Designing a minibinder against a bacterial DUF433 domain-containing protein

How does a small protein grip a surface that is both charged and oily? This site on a bacterial DUF433 domain-containing protein sets acidic side chains and arginines beside aromatic rings and prolines. Covering the rings is generally favorable, while burying a charge without a partner is costly.

Target: MLDWSSCTAVERDSKRLSGEWVFQGTRVPVSALFENLEDGAQTAQFLEWFPGVTDKQVRAVLEHAARSLGASQVA

Starting binder, 71 residues: SEEEERRRGMEEARRRIAELERMLEDPNISDSKRIGIRSALRMLDRFLKNPDDDVDVQVGDIRIRIHIPSQ

Folding the sequences together gives this model.
């Protein structure tokens, strides 16, 4: 499981979505982005479907995931 | 009441699910729209499991908004 606590584009609330991480200021789970990408959608399409989510937030989430997977040298 | 609004929201979510499932039966919908409909279905299903969450998703010309007033 990726550690999202250092990603400022997302937040969570234990009372909502079973504590899943969501895009800040929305109820859209971060997992929805990845599910849509797995289905073959582009990020522009994702933004159209979830108008509360911004391009900056999507880019921040993708960057965080890539950094976490490729540079897990933090100690 | 909050309980009545939650019940109303769940009823609307079920109606929207049925509508979206019918749209998926059309073999001529674009791949993009099919993906968007599946995404909306996932959001509605999550709402039904935790009806304290809002739904705000748009698939083409269809905007689905279900809002539960704050407690």
């Amino acid at each position: 499981m990726l550690d999202w606590s250092s990603c400022t584009a997302v937040e969570r609330d234990s009372k909502r979505l079973s504590g899943e991480w969501v895009f800040q200021g929305t109820r859209v789970p971060v997992s929805a982005l990845f599910e849509n990408l797995e289905d073959g959608a582009q990020t522009a399409q994702f933004l159209e479907w979830f108008p509360g989510v911004t391009d900056k937030q999507v880019r921040a989430v993708l960057e965080h995931a890539a950094r976490s997977l490729g540079a897990s040298q933090v100690a | 009441s909050e309980e009545e609004e939650r019940r109303r929201g769940m009823e609307e979510a079920r109606r929207r699910i049925a509508e979206l499932e019918r749209m998926l039966e059309d073999p001529n919908i674009s791949d993009s729209k099919r993906i968007g409909i599946r995404s909306a279905l996932r959001m509605l299903d999550r709402f039904l499991k935790n009806p304290d969450d809002d739904v705000d998703v748009q698939v083409g010309d269809i905007r689905i908004r279900i809002h539960i007033p704050s407690q």

All structures and binding outcomes here come from computation rather than measurement.

At the start, the binder's second helix lies across the site, its first strand meets target W49 and F50, and the loop between them reaches target L17 and R27. Every mutation is in the binder, and each mutant is built from, and compared with, the best design so far.

Could you tell me whether R to W at position 46 is likely to hurt the interaction?

Result: Yes, it is predicted to hurt, so arginine stays. Binder R46, on the second helix, forms a salt bridge with target E20 and rests against L17 and P29. Tryptophan touches target L17 and E20 but cannot pair charges, which probably explains the loss.

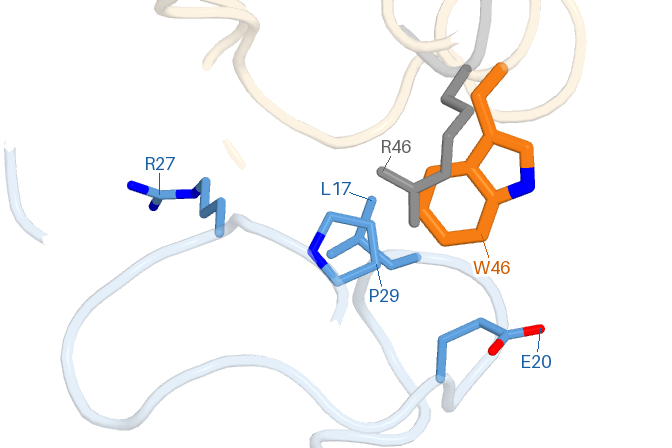
R to W at position 46 near target L17, E20 and P29, with the old side chain gray, the new one orange and target residues blue. Only one of the repeated predictions is pictured each time, with dashes for its possible hydrogen bonds; only those that persist from model to model count as bonds in the text.

True or false: R to E at position 42, M to F at position 43 and D to N at position 54 would together favor binding?

Result: False; they are predicted to disfavor it. Binder R42 pairs with target E35 and D39, binder M43 nestles against target P29 and F50, and binder D54 only grazes target R27. The mutant cannot be placed reliably, but glutamate plausibly repels those target acids.

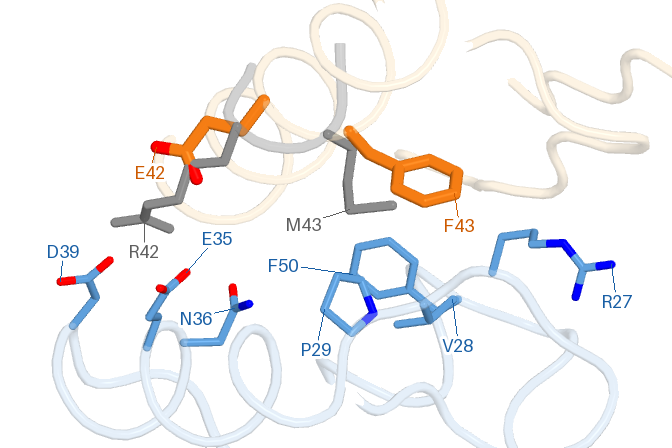
M to F at position 43 and R to E at position 42, with target P29, E35, D39 and F50.

Would you expect L to I at position 41, D to S at position 53 and D to G at position 54 to loosen the binder's hold?

Result: No, the predicted hold tightens, and all three carry forward. Binder D53 had a salt bridge to target R27 and a hydrogen bond to the target L17 backbone; serine merely brushes R27, as does either residue at 54. Position 41 makes no steady contact, and binder S39 loses contact with target F50. These losses do not explain the gain.

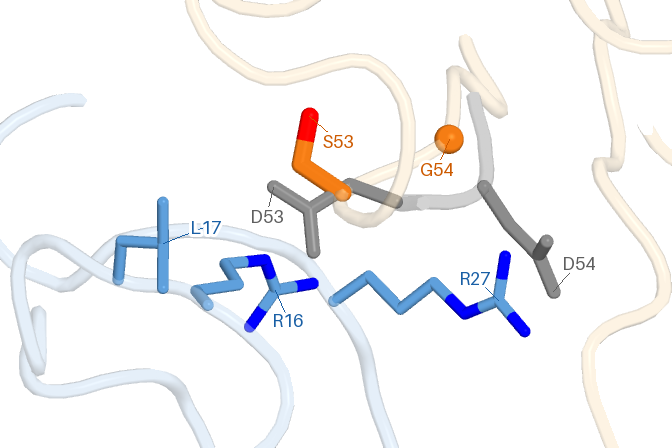
D to S at position 53 and D to G at position 54, with target R16, L17 and R27.

If you tried N to S at position 50 and S to E at position 53, what would you anticipate?

Result: A large predicted decline. Loop position 50 loses its faint contacts with target R16 and S18. Binder E53 meets target R16 and forms a salt bridge with R27, while binder R46 gains one with target E35. Extra salt bridges evidently guarantee nothing, and the cause remains unclear.

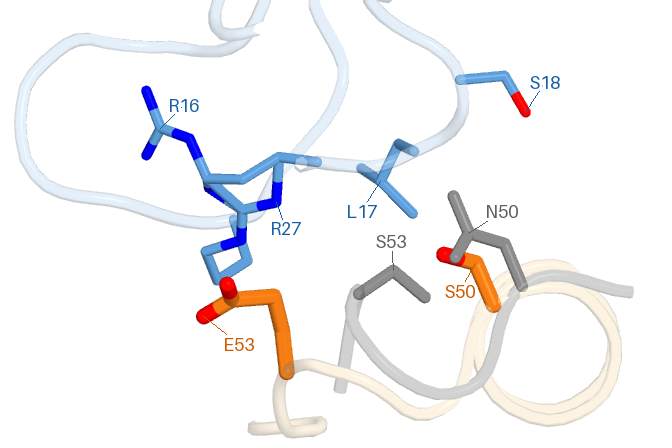
S to E at position 53 and N to S at position 50, with target R16, L17, S18 and R27.

If we introduced R to H at position 46, S to E at position 53 and G to D at position 54, should the binder improve?

Result: No, expect a steep decline. Binder E53 pairs with target R27, and binder D54 adds a backbone hydrogen bond to it. At 46, however, the salt bridge to target E20 becomes a hydrogen bond. Mostly neutral histidine may be a poor substitute, although E53 is also suspect.

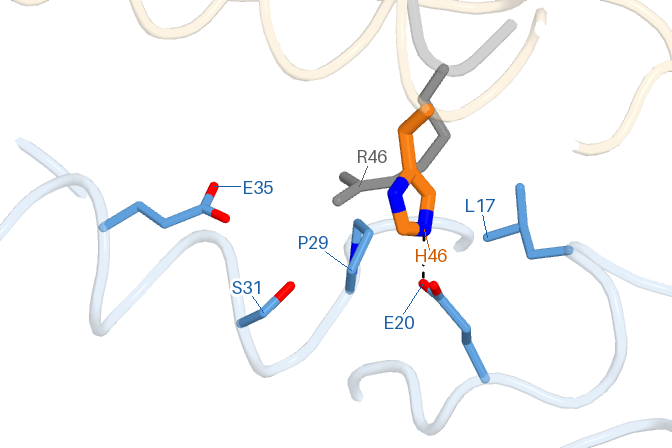
R to H at position 46, with target E20, P29 and E35.

Are R to H at position 42 and M to F at position 43 likely to hurt the interaction?

Result: Yes, the prediction is far worse, with no dependable model of the complex. Losing binder R42's salt bridge to target D39 could matter, as could forcing a rigid ring against target P29 and F50.

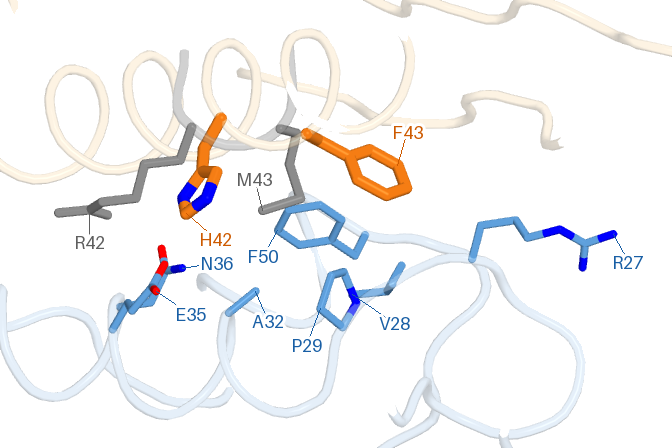
M to F at position 43 and R to H at position 42, with target P29, E35 and F50.

True or false: I to T at position 35, R to K at position 46 and S to A at position 70 would favor binding?

Result: False; predicted binding is about the same, and the mutant is set aside. Threonine keeps isoleucine's contacts with target A41 and W49 but loses D39 and G40. Lysine pairs with target E35 instead of E20, and position 70 stays out of steady contact. Gains elsewhere, including a salt bridge from binder R38 to target D39, may compensate.

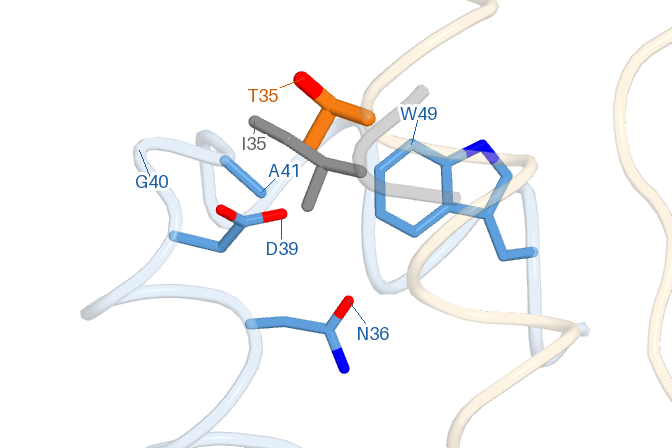
I to T at position 35, with target D39, G40, A41 and W49.

Would you expect N to D at position 50 to loosen the hold?

Result: No, the modelled hold is essentially unchanged, and asparagine stays. It skims target R16, L17 and S18, whereas aspartate settles against L17 and hydrogen bonds to its backbone. The cost of stripping water from a charge may cancel that gain.

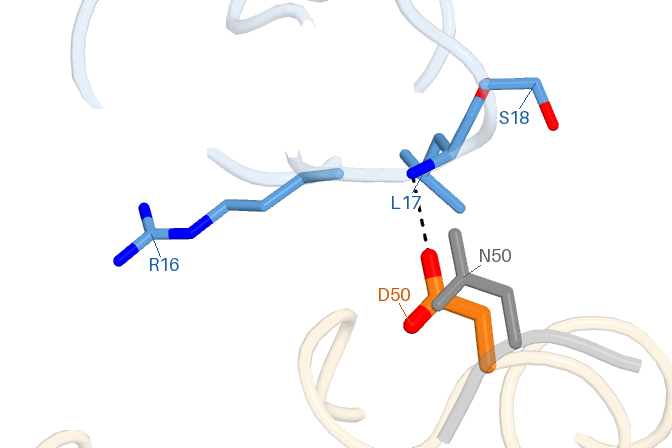
N to D at position 50, with target R16, L17 and S18.

What would you anticipate from I to Y at position 35, R to Y at position 46 and D to V at position 52?

Result: A large computed decline, leaving the new contacts uncertain. Tyrosine may crowd the spot where binder I35 meets target G40, A41 and W49, and at 46 it removes the charge facing target E20. Binder D52 had only glancing contact with target K15 and R27.

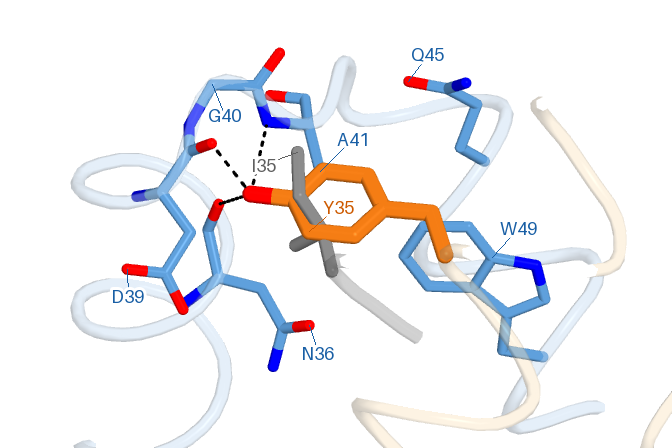
I to Y at position 35, with target D39, G40, A41 and W49.

Should we expect improvement from S to Y at position 39 and R to H at position 46?

Result: No, expect a sharp decline; no trustworthy arrangement emerges. Small binder S39 hydrogen bonds to target N36, where tyrosine may not fit, and histidine again takes away a dependable positive partner for target E20.

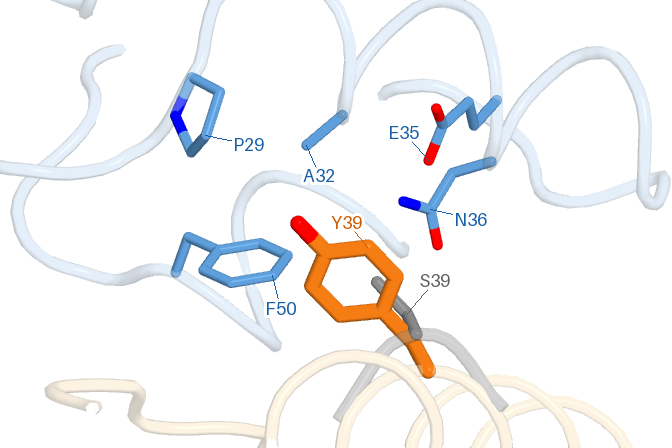
S to Y at position 39, with target A32, N36 and F50.

Could you say whether Q to K at position 58 is likely to hurt?

Result: No, the predicted interaction stays about the same, and glutamine remains. Both residues hydrogen bond to target W49 backbone to backbone, which probably explains why this strand position tolerates the swap.

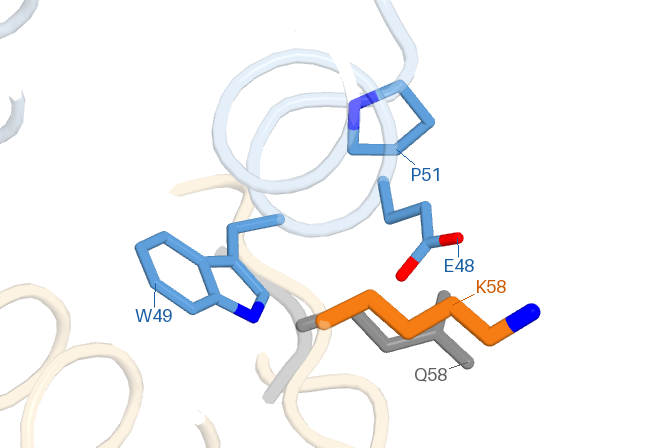
Q to K at position 58, with target E48, W49 and P51.

True or false: S to P at position 32 and R to T at position 63 would favor binding?

Result: True, by prediction, and this becomes the best design so far. Proline gives up serine's hydrogen bond to target Q45 and only grazes Q45 and W49. Position 63, on the second strand, has no steady target contact either way. Proline might stiffen the start of the second helix, but neither mutation is tested alone.

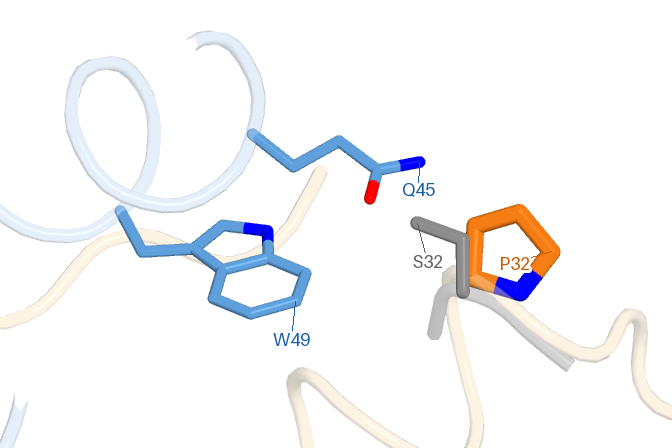
S to P at position 32, with target Q45 and W49.

Would you expect M to Y at position 43 to loosen the hold?

Result: Yes, the predicted hold loosens greatly, and the binder can no longer be positioned with confidence. This lone mutation suggests that flexible methionine fits against target P29 and F50 in a way that a bulky ring with a polar tip cannot.

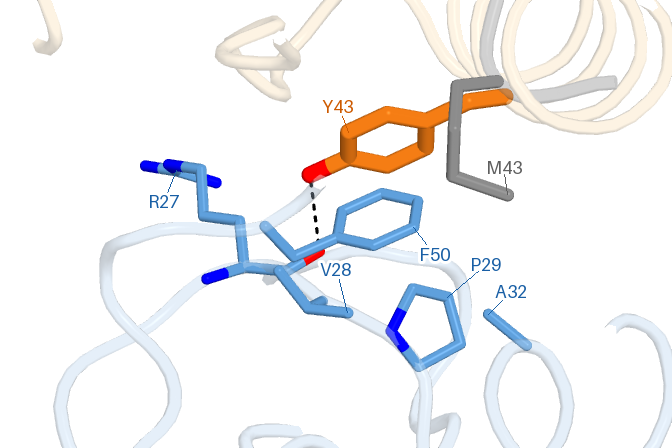
M to Y at position 43, with target P29, A32 and F50.

If you tried M to R at position 43 and V to A at position 59, what would you anticipate?

Result: A severe predicted decline, without a reliable structure. Arginine would bring charge to nonpolar target P29 and F50, while alanine shortens a strand side chain that leans on target W49. Either could contribute.

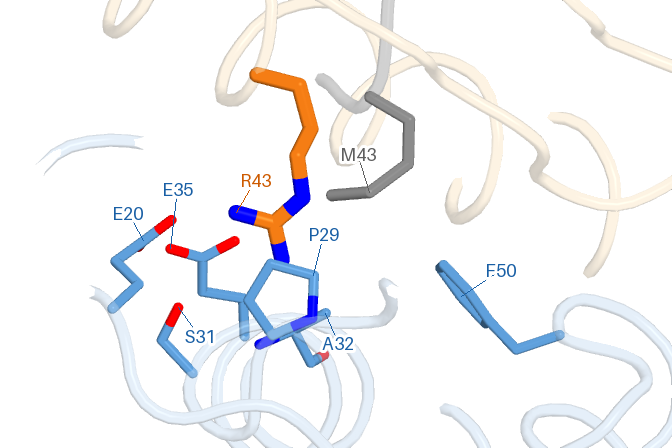
M to R at position 43, with target E20, P29, E35 and F50.

If we introduced P to V at position 32 and M to F at position 43, should the binder improve?

Result: No, expect a decline. Valine sits more closely against target Q45, phenylalanine retains target P29 and F50, and binder R46 gains bonds to target S31 and E35. Yet binder V57 and V59 both lose target W49, suggesting that the larger ring may shift how the binder sits.

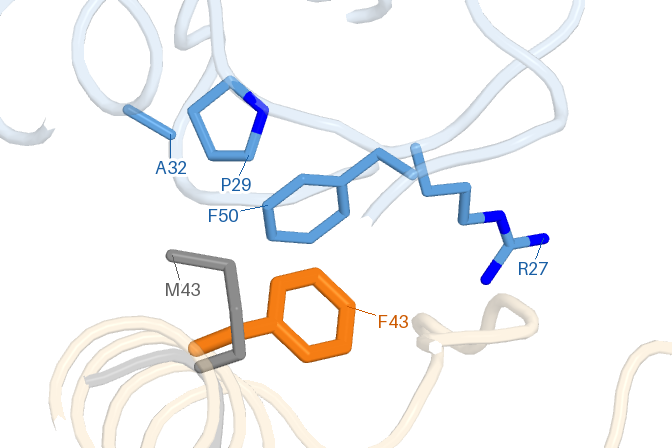
M to F at position 43, with target P29, A32 and F50.

Are I to Y at position 35, G to M at position 36 and R to N at position 38 likely to hurt?

Result: Yes, predicted binding suffers greatly, and the mutant's placement is uncertain. Binder I35 lies against target W49 and binder G36 just reaches it, so enlarging both may obstruct the helix. Binder R38 had only light contact with target D39.

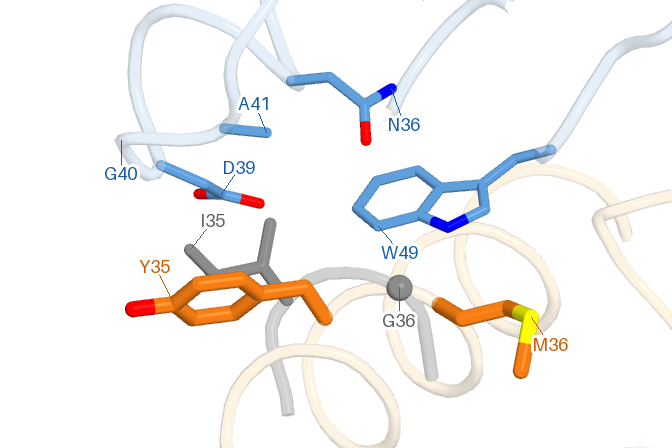
I to Y at position 35 and G to M at position 36, with target G40, A41 and W49.

True or false: R to I at position 6 would favor binding?

Result: True; predicted binding improves, and the mutation is kept. Neither residue at this first-helix position steadily contacts the target, though binder S39 now meets target W49. The effect is presumably indirect, perhaps through the binder's own fold.

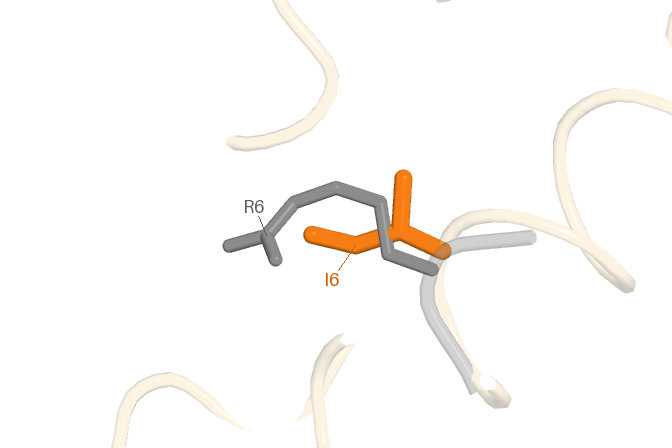
R to I at position 6, with no target residue close enough to be drawn.

That mutant is the best design overall, predicted to be far better than the start, with a confidently modelled interface. It carries I6, P32, I41, S53, G54 and T63.

Final binder: SEEEEIRRGMEEARRRIAELERMLEDPNISDPKRIGIRSAIRMLDRFLKNPDSGVDVQVGDITIRIHIPSQ

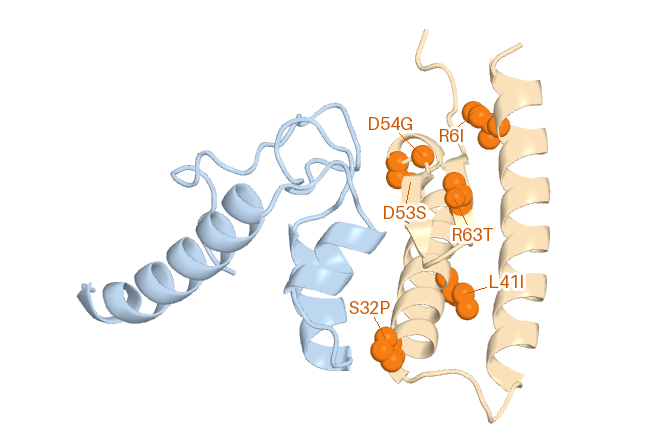
The final complex, with the target pale blue, the binder pale orange and side chains that differ from the start as orange spheres.

What, then, does this target want? The predictions favor a helix offering positive side chains to its acids: binder R38 to target D39, binder R42 to target E35 and D39, and binder R46 to target E20. Alongside these they favor moderately sized nonpolar groups, binder I35 against target A41 and W49 and binder M43 against target P29 and F50, with small, polar binder S39 bonding to target N36. On the strand, binder V57 and V59 cover target W49, while position 58 bonds through its backbone and accepts glutamine or lysine.

The predictions disfavor aromatic rings at binder positions 43 and 46. From combined mutants only, they also caution against bulk at 35, 36 and 39, loss of arginine at 42, charge at 43 and glutamate at 53. They favor preserving the central contacts and exploring the rim and body of the binder, where every retained mutation lies.